# A minibinder interface with an Arthrobacter HTH domain

The starting design is a helical, 94-residue minibinder against an HTH cro/C1-type domain-containing protein from Arthrobacter sp. U41. All structures here are computed rather than measured, so every effect on binding is a prediction.

Target sequence, possibly a single domain: MASSMSEAIRGHMGRQHLSGNRLAAMAGVSQNYMAKRLRDDAPLTLDDVESISAALGVPVLALFNETAQLAAKRRLVLIRDTN

Starting design: SEEEMIERRARLAVRRVRRLLRRSARELGTPEAERQAEAQIELFRAMSPEELAAPRPPPVSSLPPDTPEDEVAAARRAEEAARRRAREEDDDDA

This is the structural model for those sequences.
Amino acid sequence: MASSMSEAIRGHMGRQHLSGNRLAAMAGVSQNYMAKRLRDDAPLTLDDVESISAALGVPVLALFNETAQLAAKRRLVLIRDTN
Amino acid sequence: SEEEMIERRARLAVRRVRRLLRRSARELGTPEAERQAEAQIELFRAMSPEELAAPRPPPVSSLPPDTPEDEVAAARRAEEAARRRAREEDDDDA
Repeated sequence: MASSMSEAIRGHMGRQHLSGNRLAAMAGVSQNYMAKRLRDDAPLTLDDVESISAALGVPVLALFNETAQLAAKRRLVLIRDTN
Repeated sequence: SEEEMIERRARLAVRRVRRLLRRSARELGTPEAERQAEAQIELFRAMSPEELAAPRPPPVSSLPPDTPEDEVAAARRAEEAARRRAREEDDDDA
């Protein structure tokens, strides 16, 4: 779930041409704090997700929907690859 | 107990996610958004208590003395936000 949320966030950053440093500034966190979460080295909190949603201009619901879709796709790929 | 603490934090996380998602669905203003929000809430409820509880920073007063400054600042912001939310919930629920 958490790694799929960071993947969804990175997707929006790419489409909007936003760097992690700029996203961190917009979300009110340090560059290092954001970088850890975007590479999945530390968990995103709900406060983080809310701040990032506001910074991206993306509804929180959309991030959760995309996260669930990515998580489901990863699960299906793993099942097929291990059979 | 640690198990009870994890369960309590999990319940609080679900409650907060529910509030966030329902608000986001109301802002979109469509029945589809409402249905999607309820589906996401149900996925969150199916997660293990450990997964639900894990991303909450500890109180600033309990942080180890060698905690990096950016993590201390994040914990401070989380405490301030939680205090504000509790105040707003009392006003809204009254």

Binder helices 1 and 2 cover a hydrophobic surface formed by target Leu46, Leu61 and Phe64, with polar contacts to target Asp47, Glu50 and Asn65. Helix 4 lies against target Ser30, Tyr33, Lys36 and Arg37. Each trial mutates the template, the best design so far. Residues belong to the binder unless marked as the target's.

## The charged contacts

Trial 1 makes R23E+E71D+R77A. Glu71 rests against target Tyr33 and pairs with target Lys36 and Arg37, Arg77 grazes a target loop, and Arg23 has no lasting contact. The variant is expected to be a much weaker binder. Asp71 keeps only the salt bridge to target Lys36, so the shorter acid may contribute to the loss.

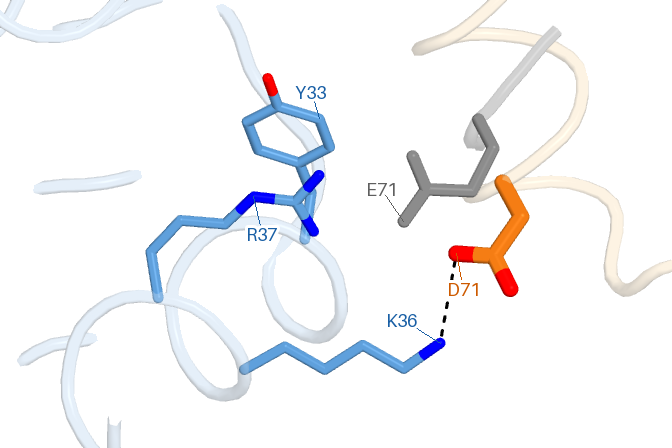
E71D beside target Tyr33, Lys36 and Arg37, with the old side chain gray, the new one orange and target residues blue. Each close-up shows one of several predicted models, with close polar atoms joined by dashes; some don't hold up in repeat predictions, and the text doesn't count them.

In trial 2, R16K+L20V+A78E alters Arg16, which bridges target Asp47 and Glu50, Leu20, which contacts target Glu50, and Ala78, near target Asp47. By the model, binding is far less likely. Val20 finds contacts, but Lys16 forms neither salt bridge and the binder shifts, releasing target Tyr33. Lysine may be a poor substitute for arginine's broad guanidinium group.

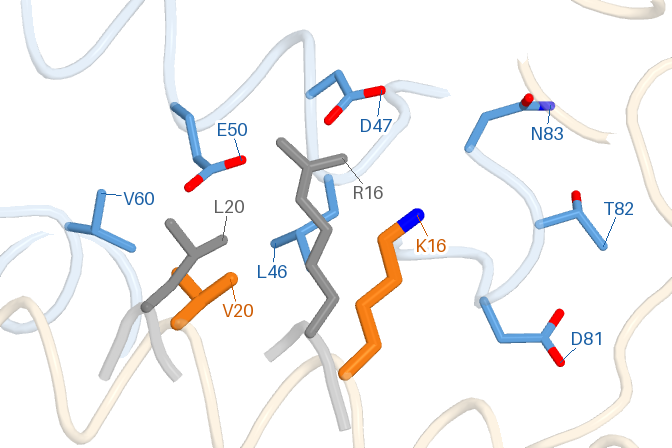
L20V and R16K with target Leu46, Asp47, Glu50 and Val60.

## The hydrophobic center

Trial 3 tests L21F alone, at a leucine lying against target Leu61 and Phe64. A weaker binder is expected. Phe21 keeps both partners, but Gln36 loses its packing against target Leu61, suggesting that the ring crowds its surroundings.

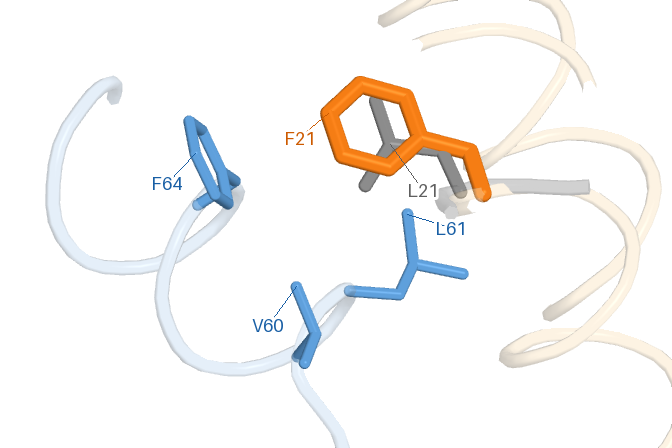
L21F with target Val60, Leu61 and Phe64.

Trial 4, R16F+V17R+A33G, replaces Arg16 and Val17, both against target Leu46, and Ala33, which brushes target Leu61. The model makes this variant far less likely to bind and cannot place it reliably. Removing salt bridges while pushing a charge onto a hydrophobic surface is a plausible cause.

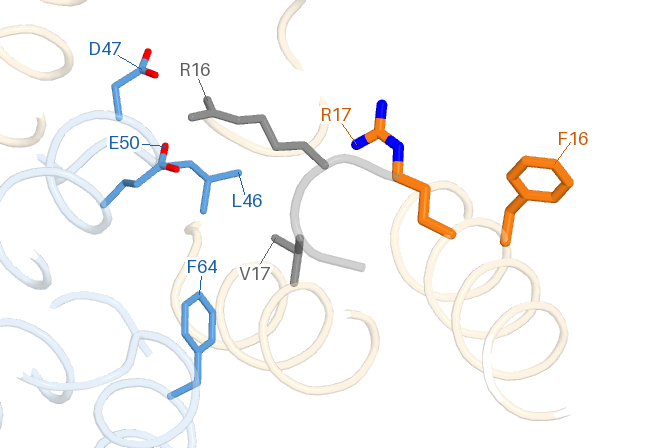
V17R and R16F, laid onto the template's pose, with target Leu46, Asp47, Glu50 and Phe64.

L21F+Q36I+A74G, in trial 5, revisits Leu21 along with Gln36, hydrogen-bonded to target Asn65, and Ala74, against target Tyr33. This design is expected to be a much weaker binder. Its placement is uncertain, but a lost hydrogen bond and a helix-loosening glycine may add to the cost of Phe21.

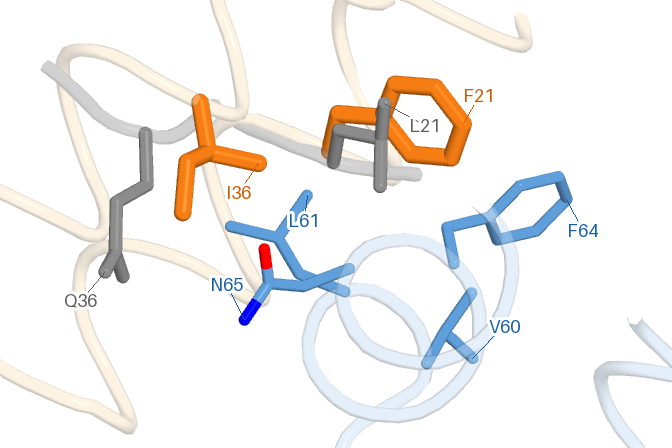
L21F and Q36I with target Leu61, Phe64 and Asn65.

Trial 6 introduces R23T+Q40R+F44K. Gln40 and Phe44 cover target Phe64, Gln40 also bonds to target Asn65, and Arg23 is free. Binding becomes far less likely, by the model, and no dependable arrangement emerges. Positive charges probably suit this largely nonpolar patch poorly.

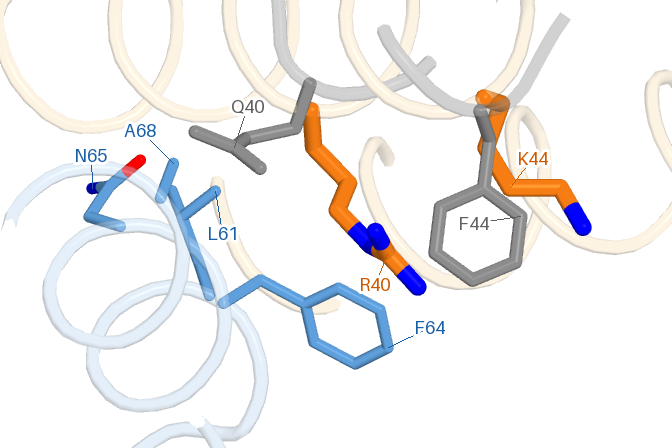
Q40R and F44K, laid onto the template's pose, with target Leu61, Phe64 and Asn65.

## Helices 2 and 3 and their connecting loop

Trial 7 makes M47Q at a loop methionine with no persistent target contact. The variant is expected to be a stronger binder and becomes the template. Gln47 also stays off the target, but Pro55 gains packing and a backbone hydrogen bond with target Leu46, while Val17 replaces Phe44 against target Phe64. The benefit appears indirect, perhaps through the seating of helix 3.

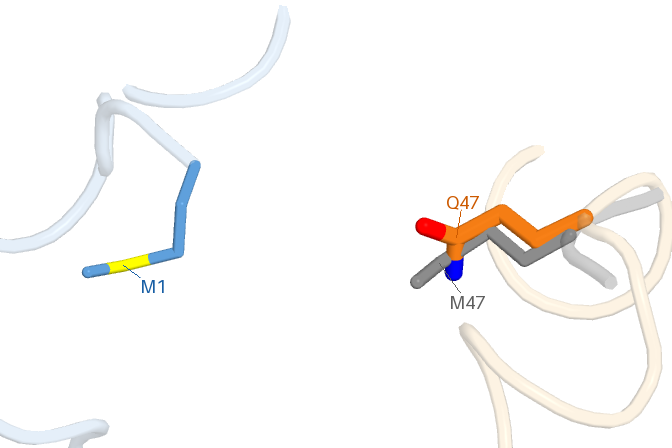
M47Q with target Met1.

In trial 8, L43E+P55A+R87E changes that proline, Leu43 at the edge of target Ala68, and the noncontacting Arg87. By the model this design is more likely to bind, and all three mutations carry forward. Ala55 preserves the backbone bond and Phe44 now meets target Leu46, though Gln40 loses some packing. No single mutation can be credited.

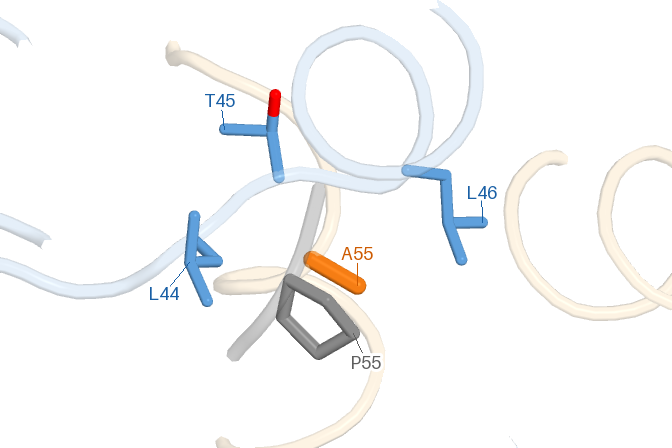
P55A with target Leu44, Thr45 and Leu46.

Trial 9 applies Q40H+A54E+E80R. Gln40 contacts target Phe64 and Asn65, Ala54 skims target Thr45, and Glu80 has no steady partner. The result, expected to be a stronger binder, is the new template. His40 retains glutamine's contacts, Glu54 remains peripheral and Arg80 is free. Elsewhere, Leu20 reaches target Leu46 and Asp70 bonds to target Asn32, but other packing disappears, leaving the gain only partly explained.

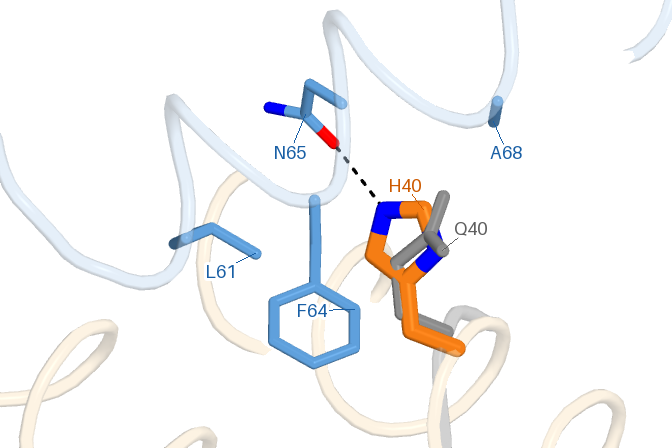
Q40H with target Leu61, Phe64, Asn65 and Ala68.

Trial 10, V17L+Q36A+H40I, enlarges Val17 against target Leu46 and Phe64 and replaces the hydrogen-bond partners of target Asn65. The model finds binding less likely. Leu17 and Ile40 still pack, but neither Ala36 nor Ile40 offers a polar side chain, which may leave the target amide unsatisfied.

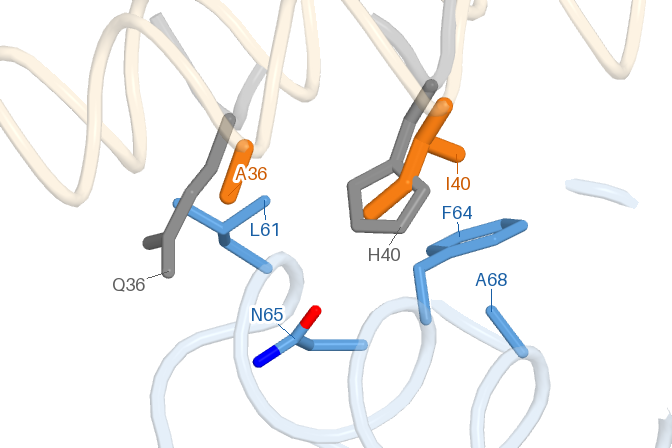
H40I and Q36A with target Leu61, Phe64 and Asn65.

## Helix 4 and the rim of the interface

Trial 11 combines A13G+L21F+D70P. Ala13 lightly touches target Leu46, Leu21 occupies the hydrophobic center, and Asp70 bonds to target Ser30, Asn32 and the Tyr33 backbone. A much weaker binder is expected. The binder moves, Gly13 and Pro70 make no stable contact, and Val17 loses its packing. Losing aspartate's hydrogen bonds probably compounds the effect of Phe21.

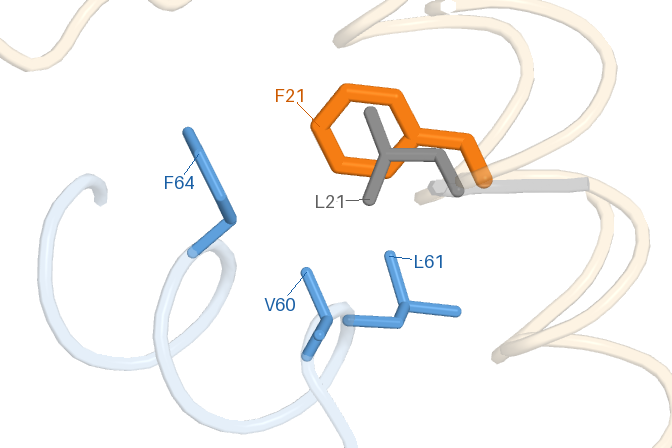
L21F with target Val60, Leu61 and Phe64.

Trial 12 isolates E71W, at the glutamate that engages target Tyr33, Lys36 and Arg37. By the model, the variant is far less likely to bind. Trp71 finds no steady partner, the binder shifts, and Asp70 loses its hydrogen bonds. The acid therefore seems to anchor this end of helix 4.

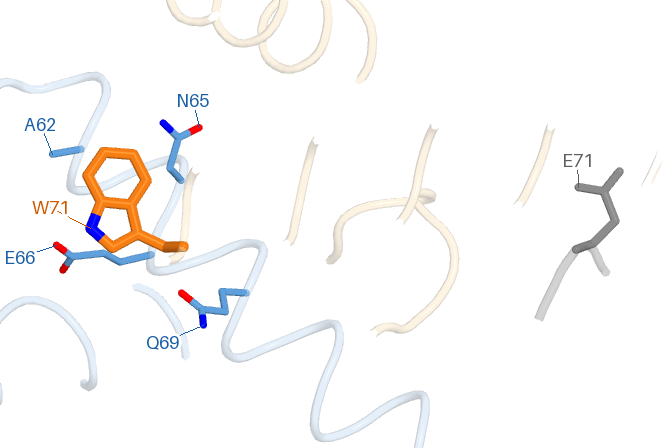
E71W, with the old binder laid onto the new pose, near target Ala62, Asn65, Glu66 and Gln69.

In trial 13, R23M+A55V+P57F changes Arg23, marginally touching target Glu50, Ala55, backbone-bonded to target Leu46, and Pro57, against target Thr45. The variant is expected to be a weaker binder. Phe57 packs extensively and forms a backbone bond with target Leu44, yet the binder shifts, Val55 lacks alanine's backbone bond, and Asp70 releases target Ser30. The new packing may come at the expense of the existing fit.

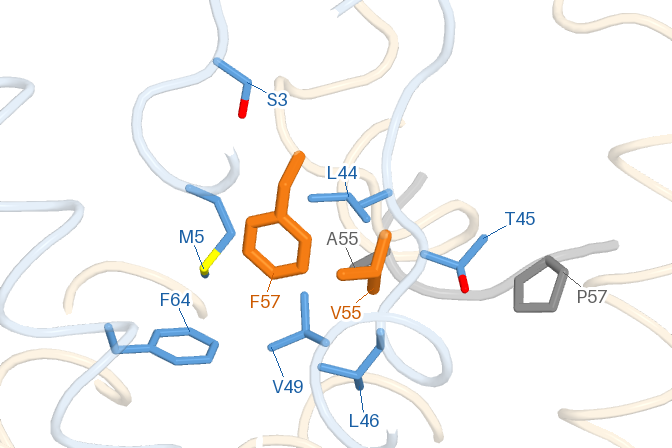
P57F and A55V, with the old binder laid onto the new pose, near target Met5, Leu44, Thr45 and Leu46.

Trial 14 makes L28Q at a leucine touching target Leu61. Binding is about as likely as before, by the model, and the template stays. Gln28 only grazes target Pro59 and Leu61, so hydrophobic contact at this edge seems dispensable.

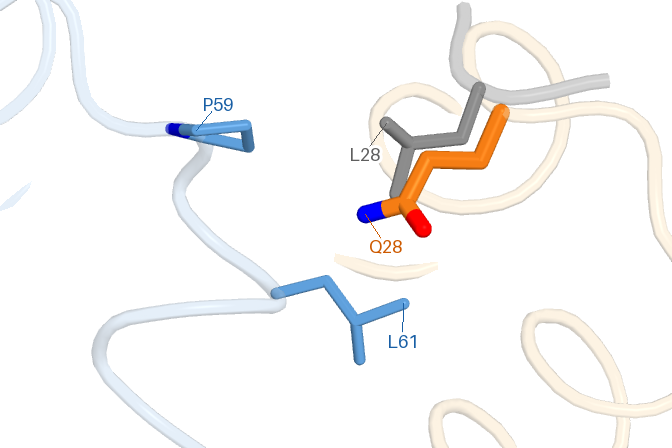
L28Q with target Pro59 and Leu61.

## Contacts across the binding face

Trial 15, L21Y+A74K+R85K, alters the central Leu21, Ala74 against target Tyr33, and Arg85, paired with target Asp47. The design is expected to be a far weaker binder. With no trustworthy pose, crowding at positions 21 and 74 is only a possible explanation.

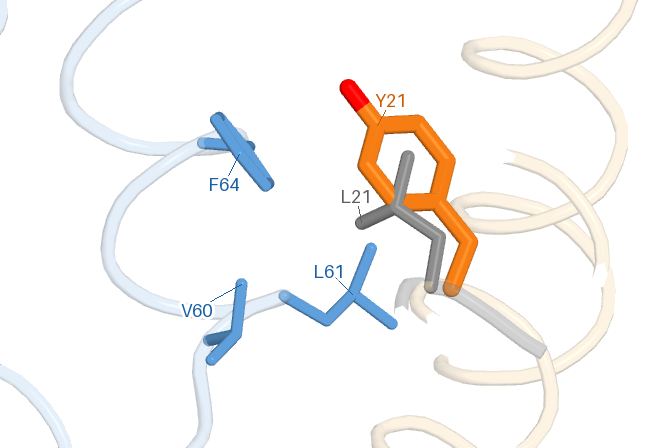
L21Y with target Val60, Leu61 and Phe64.

Trial 16 makes V17L+Q36L+E71I. Val17 covers target Leu46 and Phe64, Gln36 bonds to target Asn65, and Glu71 pairs with target Lys36 and Arg37. The model rates binding far less likely. Both leucines pack, but the binder shifts, Ile71 merely brushes target Ala62, and His40 loses its hydrogen bond. As with Trp71, removing the charge probably unseats helix 4.

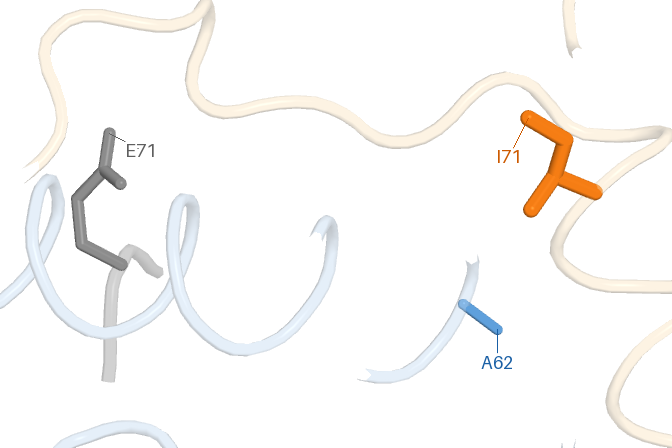
E71I, with the old binder laid onto the new pose, near target Ala62.

In trial 17, L52Q+A55W+E71D changes the noncontacting Leu52, Ala55 against target Leu46, and the salt-bridging Glu71. A weaker binder is expected. Trp55 keeps the backbone bond and adds packing, and Asp71 this time retains both salt bridges. However, Asp71 misses target Tyr33 and Val17 leaves target Phe64, losses that may outweigh the added contact.

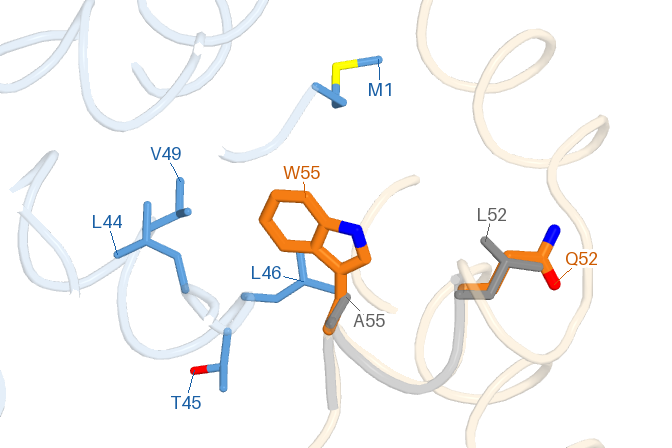
A55W and L52Q with target Met1, Leu44, Thr45 and Leu46.

Trial 18 introduces L20I+S24M+E54F. Leu20 lies against target Leu46 and Glu50, Ser24 bonds to the backbone of target Val60 and Leu61, and Glu54 is peripheral. By the model, binding is far less likely, and the complex has no reliable geometry. Methionine cannot reproduce serine's close hydroxyl bonds, a plausible cause that this combination does not isolate.

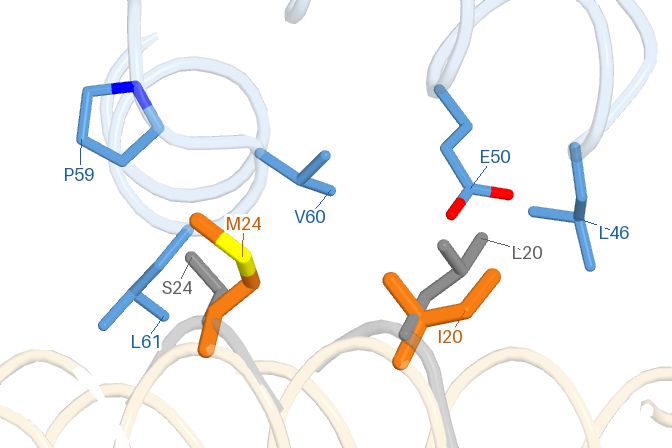
S24M and L20I with target Leu46, Glu50, Val60 and Leu61.

## The interface as a whole

The best design is that of trial 9, carrying Q40H+L43E+M47Q+A54E+P55A+E80R+R87E. It is expected to be a much stronger binder than the starting design, and its interface is modeled with confidence.

Final design: SEEEMIERRARLAVRRVRRLLRRSARELGTPEAERQAEAHIEEFRAQSPEELAEARPPPVSSLPPDTPEDEVAAARRAERAARRRAEEEDDDDA

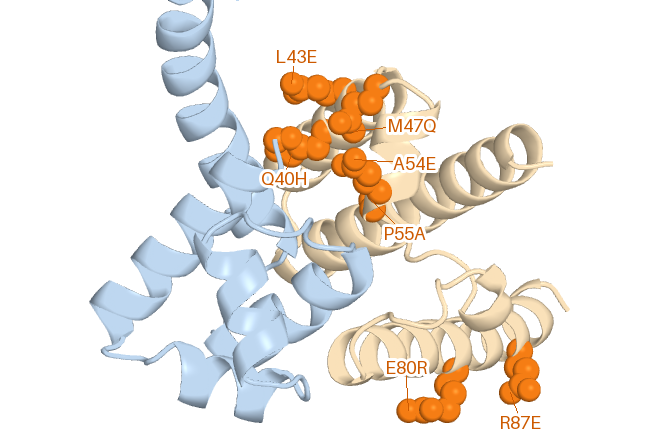
The final complex, with the target pale blue, the binder pale orange and side chains that differ from the start as orange spheres.

The predictions favor moderately sized aliphatic residues at binder positions 17, 20 and 21, supported by Phe44, over target Leu46, Leu61 and Phe64. Around this center they favor hydrogen bonds: Ser24 to the target backbone, Gln36 and His40 to target Asn65, and the backbone of a small Ala55 to target Leu46. Arg16 and Arg85 complement the target's acidic patch, Asp70 bonds to target Ser30 and Asn32, and Glu71 meets target Lys36 and Arg37 while joining Ala74 against target Tyr33. Glutamine is preferred to methionine at position 47 and tolerated at position 28.

Single mutations argue most directly against phenylalanine at position 21 and tryptophan at position 71. Combined mutations also suggest avoiding charges in the hydrophobic center, nonpolar replacements for hydrogen-bonding side chains, and bulky residues at positions 55 and 57, even where they add contact.